Side-chain swaps in a minibinder against a bacterial acetyltransferase

The target was the bacterial enzyme 2,3,4,5-tetrahydropyridine-2,6-dicarboxylate N-acetyltransferase, and the starting design was a 74-residue minibinder. All structures and outcomes here were computed, and none was measured in an experiment.

Target sequence: MGIIKTVRGITPQFGNNCFVADTAVVVGDVVMGDECSVWFGSVVRGDVNSIRIGNRVNIQDGSVLHTLYQKSVIEIDDNVSIGHNVCVHGAKIEKNCLIGIGSVVLDHVHVGEGSIIGAGSVVLQGTRIEPGSLYAGTPAKRIKDVDPEQAKEMIEKIAKNYVFYSSWYKDN

Starting binder: MVRRYRNKDGEIVVGLFDDNGEIINEMVVLEGQDEDEFFDSLKEAAEENDVDPEDFMMMYVAAAVVFDERRKRR

The predicted pose of the binder on its target:
Amino acid sequence: MGIIKTVRGITPQFGNNCFVADTAVVVGDVVMGDECSVWFGSVVRGDVNSIRIGNRVNIQDGSVLHTLYQKSVIEIDDNVSIGHNVCVHGAKIEKNCLIGIGSVVLDHVHVGEGSIIGAGSVVLQGTRIEPGSLYAGTPAKRIKDVDPEQAKEMIEKIAKNYVFYSSWYKDN
Amino acid sequence: MVRRYRNKDGEIVVGLFDDNGEIINEMVVLEGQDEDEFFDSLKEAAEENDVDPEDFMMMYVAAAVVFDERRKRR
């Protein structure tokens, strides 16, 4: 189990069947639902404001979730995949979204349901991504409508895959 | 592995390769190709080849970028 740290009197809370890798760090005012996974080298730091995460969310290796003191929070809904080396800072991500490897999602961004952020993108502060959108680039811009049924199906499968992958570490 | 490259005819290709470097799924993005038809075909090919969801999404994004770049050339 990774480092679970109490800060300012608040200890992270987890639902059932969560996985926290032994090199991951989860701090303070963080609440996660069921079947979430926080992978190697990731940092979820709820010290200056709250982080709320739903069910079956995977936070892949080397990713960082943080907020602005008194100005932003993180809210991530069900079946969201946060790719490797992603930075999510003070953003709202609705259910069934995929945040591509190496992306930066800045404060007050709102990622609508069933949306995809392409690998290596920078989503600038305050960007509002409508449901069923693919955004990519630096800065990230809308490049395609995403078929919501196809995206939902594939993104949910990815989220479930990470629940399965995490089970390999729990049997030991 | 998803790669974007040009074939001998200069056409843009989005290809998925296995760990041995063999092609699993390969889609040529023809000039003037209808975007909706392309993505329907990509879905069908991925299903036929039992492509993992993560690989499919990577091919999807790579192809979407190709179409976006073409729109910006005008």

The binder sat on the target through two helices. From helix 1, E35 formed a salt bridge with target K144, and F39 lay against the same lysine. On helix 2, P53, E54, F56 and M57 covered a target helix around M154 and I158, while Y60, A64, D68 and R71 met the strand residues L134, I143 and K144. Every swap below was in the binder, and each mutant was built from and compared with the best design so far.

Mutant 1 combined E54K, F56Y and R71L. E54 had rested on target I158, F56 on target Q150 and M154, and R71 had hydrogen-bonded to the backbone of target I143. The modelled interface deteriorated sharply, leaving no reliable pose. A charge reversal, an added hydroxyl and a lost hydrogen-bond donor came together, so none could be blamed individually.

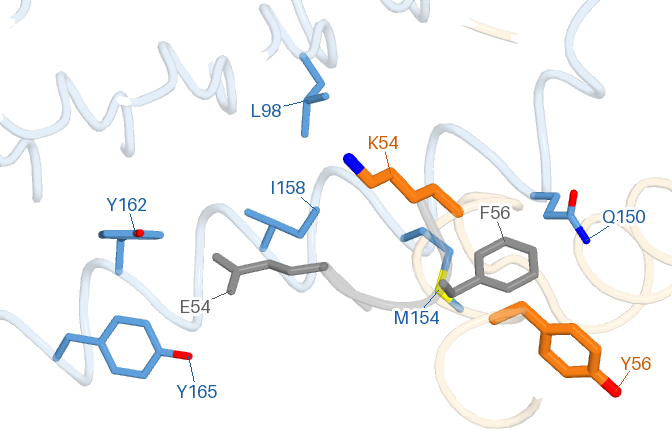
E54K and F56Y overlaid on the earlier pose near target Q150, M154 and I158, with old side chains gray, new ones orange and target residues blue. Dashes in these pictures mark polar contacts in a single prediction; some don't hold up in repeat predictions, and the text doesn't count them.

Mutant 2 carried A64H, at a helix 2 alanine that sat against target K144. This was predicted to impair binding severely. No convincing pose emerged, probably because an imidazole ring could not fit where a methyl group had.

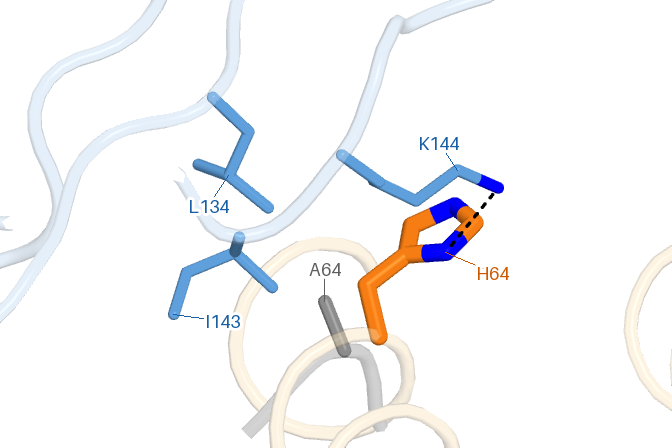
A64H beside target L134, I143 and K144.

Mutant 3 tried E54S, shortening the glutamate that lay on target I158. The modelled interaction got stronger, and this became the best design so far. Serine only grazed I158, but helix 1 gained contacts: F39 reached target Q150, D40 hydrogen-bonded to it, and K43 formed a salt bridge with target E153. Removing a long, charged side chain from beside a hydrophobic residue may have let the binder settle better.

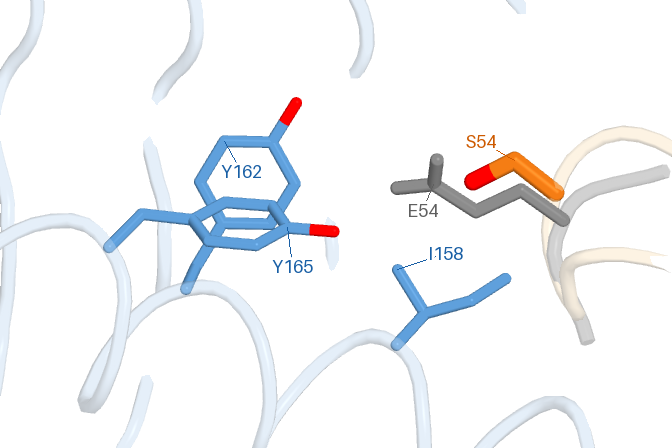
E54S with target I158, Y162 and Y165.

Mutant 4 brought together K43M, F56L and M58Q. K43 had touched target Q150 and paired with E153, F56 had lain on target M154, and M58 had no lasting target contact. The set was predicted to be neutral and was not kept. M43 lay against target Q150, E153 and M154, L56 stayed on M154, and Q58 remained unengaged. Y60 gained target V146 and M154, while F39, P53 and M57 lost target Q150, M154 and A151, respectively, so gains and losses may have cancelled.

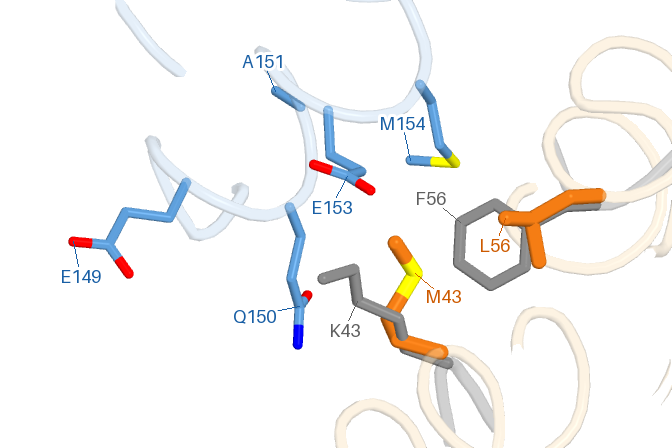
K43M and F56L near target Q150, E153 and M154.

Mutant 5 contained D40N, M57I and A64G. D40 had hydrogen-bonded to target Q150, M57 had nestled among target L98, I116, A151, M154 and I155, and A64 had touched target K144. The modelled interaction became far weaker, with no dependable pose. Branched isoleucine may have lacked methionine's reach, and glycine may have loosened the helix, but these effects were not separated.

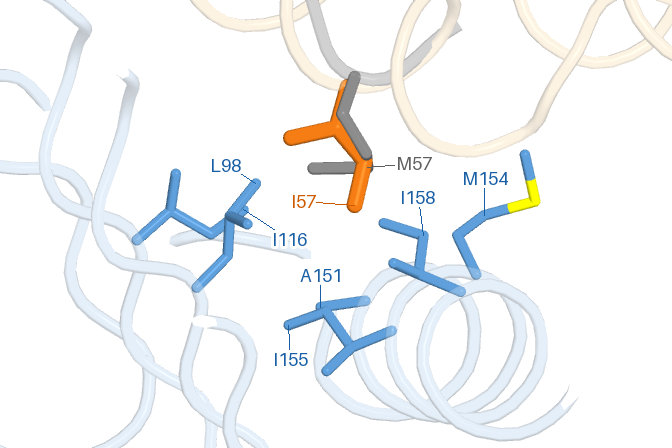
M57I among target L98, I116, M154 and I155.

Mutant 6 grouped K43N, P53Y and M57I. K43 had engaged target Q150 and E153, P53 had lain against target M154, K157 and I158, and M57 had filled the hydrophobic patch around target L98 and I116. Together they were predicted to be highly deleterious, and the binding position became uncertain. M57I again fell under suspicion, though the bulky tyrosine or the lost salt bridge could also have been responsible.

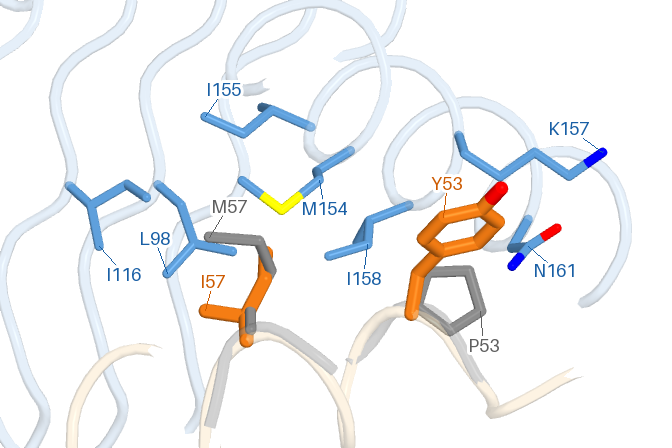
M57I and P53Y near target I116, M154, K157 and I158.

Mutant 7 joined N25L to K43M and F56L. N25, in a binder strand, had no regular target contact, while K43 had met target Q150 and E153 and F56 had met target M154. The combination was predicted to improve binding, and all three swaps were carried forward on top of E54S. M43 covered target Q150 and M154, with L56 and now Y60 also on M154, plausibly good nonpolar company for that methionine. L25 made no steady contact, and F39, P53 and M57 lost the same contacts as in mutant 4. The contacts did not explain why the two mutants fared differently; an effect of N25L or M58Q on the binder's own fold was possible.

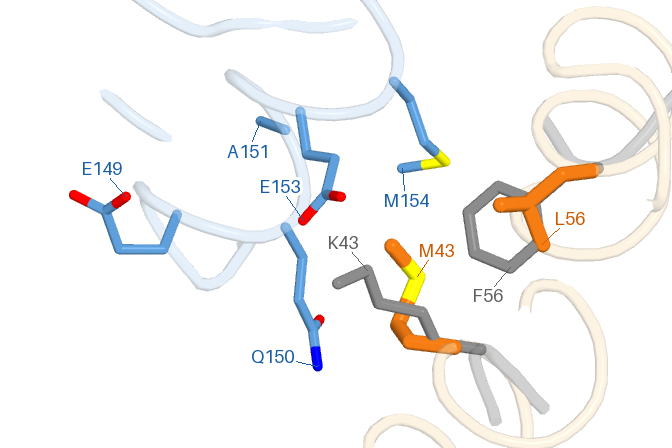
K43M and F56L against target Q150, E153 and M154.

Mutant 8 made the swap P53W, where proline had rested on target K157 and I158. The modelled interface deteriorated badly, and no trustworthy pose remained. Tryptophan was probably too large, and proline's rigidity may also have helped shape this end of helix 2.

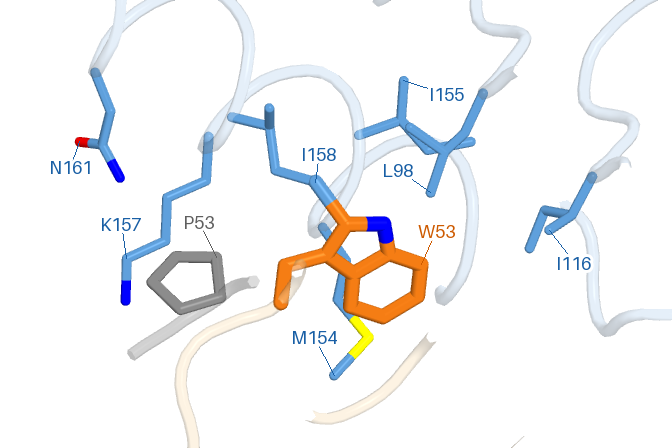
P53W next to target M154, K157 and I158.

Mutant 9 introduced F39V, L56F and Y60R. F39 had leaned on target K144 and L56 on target M154. Y60 had spanned target L134, K144, V146, Q150 and M154, with a hydrogen bond to Q150. Predicted binding was greatly impaired, and the binder had no clear placement. L56F merely restored an earlier residue, so losing the two aromatic rings beside K144 seemed the likelier cause.

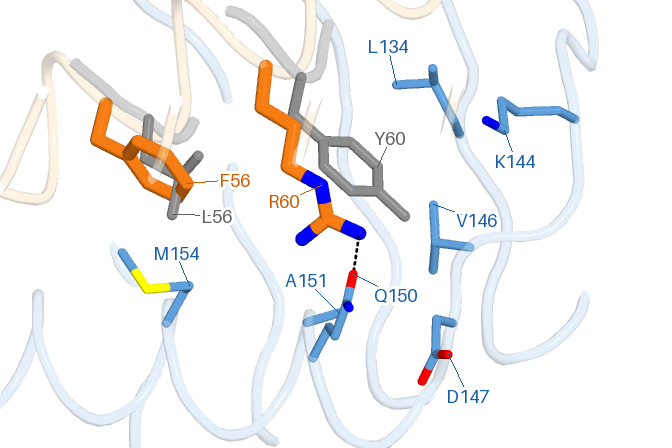
Y60R and L56F near target L134, K144, V146 and M154.

Mutant 10 tested P53D, again at the proline on target K157 and I158. The modelled interaction got much weaker. D53 formed a salt bridge with K157 but left I158, and Y60 gained a hydrogen bond to target K144 but left L134. The bonds from E35 to target K144 and from D40 to target Q150 also disappeared. One new ion pair apparently could not replace the fit of a compact, rigid, nonpolar residue.

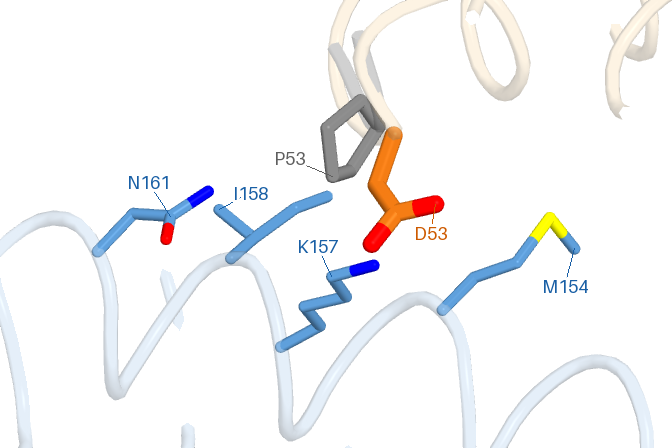
P53D with target K157, I158 and N161.

Mutant 11 carried E35A, at the helix 1 glutamate that paired with target K144. The swap was predicted to be strongly deleterious and gave no credible pose. Since nothing else was changed, that salt bridge was probably an important anchor.

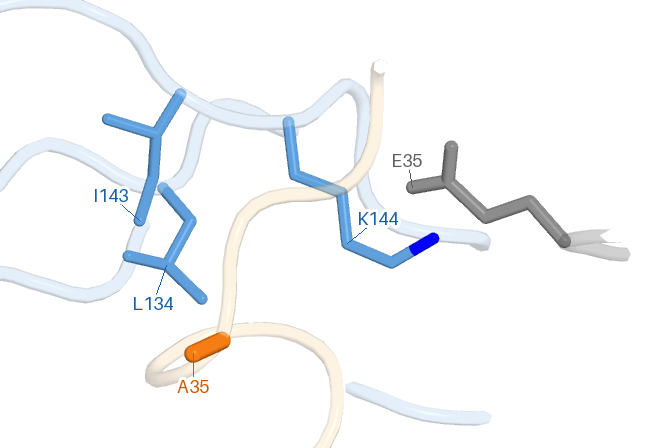
E35A overlaid on the earlier pose near target L134, I143 and K144.

Mutant 12 used R71E, reversing the charge of the arginine that bonded to the backbone of target I143. Predicted binding was essentially unchanged, and the swap was not retained. E71 made no persistent contact, suggesting that this peripheral hydrogen bond was dispensable.

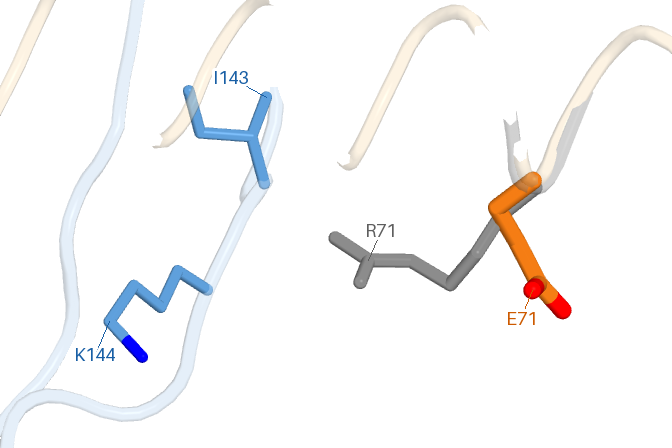
R71E near target I143 and K144.

Mutant 13 comprised M43Q, Y60Q and D68E. M43 had covered target Q150 and M154, Y60 had bridged from target L134 and K144 to the same helix, and D68 had touched target I143. The modelled interface deteriorated drastically, without a well-defined pose. The glutamines probably offered too little nonpolar surface, although the longer glutamate could have contributed.

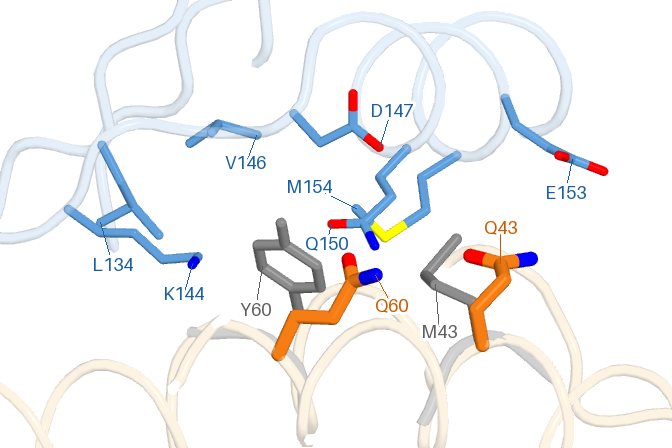
Y60Q and M43Q overlaid on the earlier pose near target K144, Q150 and M154.

Mutant 14 combined F39Q, P53D and R71F. F39 had contacted target K144, P53 target K157 and I158, and R71 the backbone of target I143. These were predicted to impair binding heavily, and no pose could be trusted. P53D had been enough for a large predicted loss by itself, so little could be concluded about the other two.

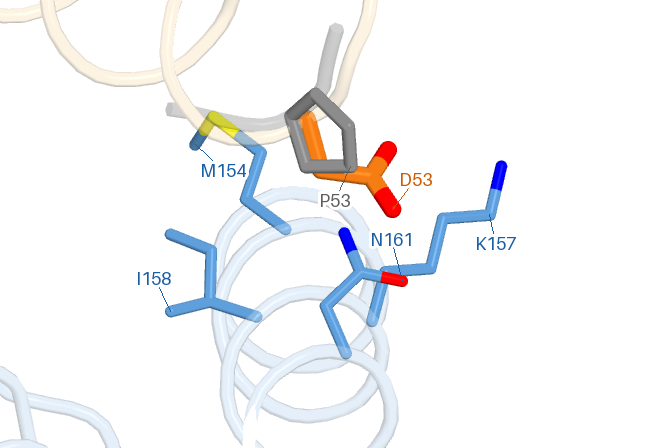
P53D overlaid on the earlier pose beside target K157, I158 and N161.

Mutant 15 tried D68I, where aspartate had lain against target I143. A far weaker modelled interaction resulted, with no settled pose. Pairing two isoleucines might sound attractive, and the contacts did not explain the outcome. The site may have needed a short, polar side chain.

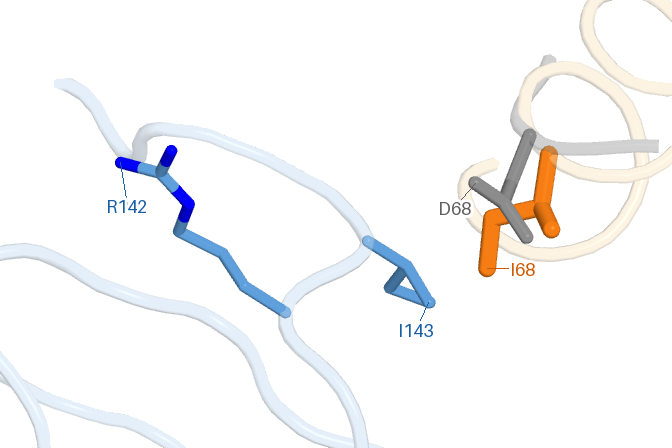
D68I overlaid on the earlier pose next to target R142 and I143.

Mutant 16 contained P53D, M57V and R71N. P53 had touched target K157 and I158, M57 target L98, I116, M154 and I158, and R71 the backbone of target I143. The set was predicted to be very deleterious. D53 kept both neighbours, formed a salt bridge with K157 and hydrogen-bonded to target N161. However, V57 reached only L98, N71 had no stable contact, and Y60 lost target L134, K144 and Q150. Thinner central packing probably added to the cost of P53D.

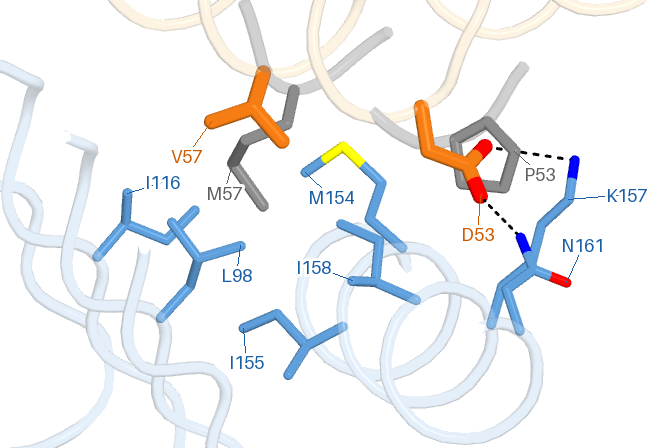
M57V and P53D near target L98, I116, K157 and N161.

The best design overall was mutant 7, carrying N25L, K43M, E54S and F56L. It had a confidently modelled interface and was predicted to bind far better than the start.

Final binder: MVRRYRNKDGEIVVGLFDDNGEIILEMVVLEGQDEDEFFDSLMEAAEENDVDPSDLMMMYVAAAVVFDERRKRR

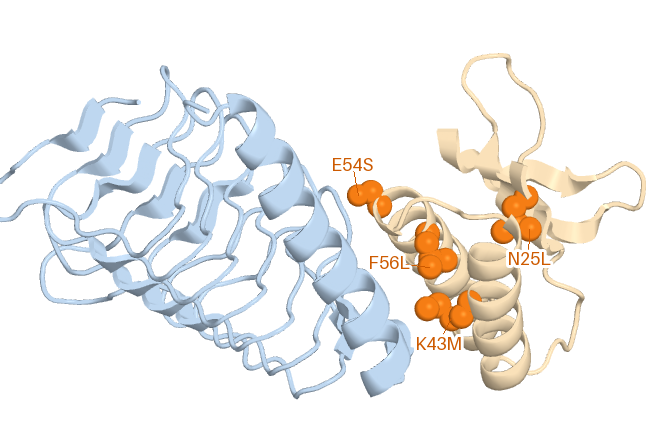
The final complex, with the target pale blue, the binder pale orange and side chains that differ from the start as orange spheres.

For this target, the predictions favored a nonpolar centre with specific polar contacts around it. At the centre, binder M57 reached target L98, I116, M154 and I158, Y60 linked the target's strands to its helix, and M43 and L56 covered target M154. F39 added an aromatic ring against target K144. These positions appeared to suit hydrophobic or aromatic side chains, though they were only changed in groups. D40 hydrogen-bonded to target Q150, despite lying near the like charge of target D147.

Single swaps gave the clearest evidence. The predictions favored an acidic residue at binder position 35 to pair with target K144, proline at 53, small serine at 54, alanine at 64 and aspartate at 68, while 71 tolerated a charge reversal. They argued against bulk at 53 or 64, isoleucine at 68 and removing the charge at 35, and, less directly, against β-branched residues at 57 or losing the ring at 60. They also disfavored aspartate at 53, even when it made a new salt bridge with target K157.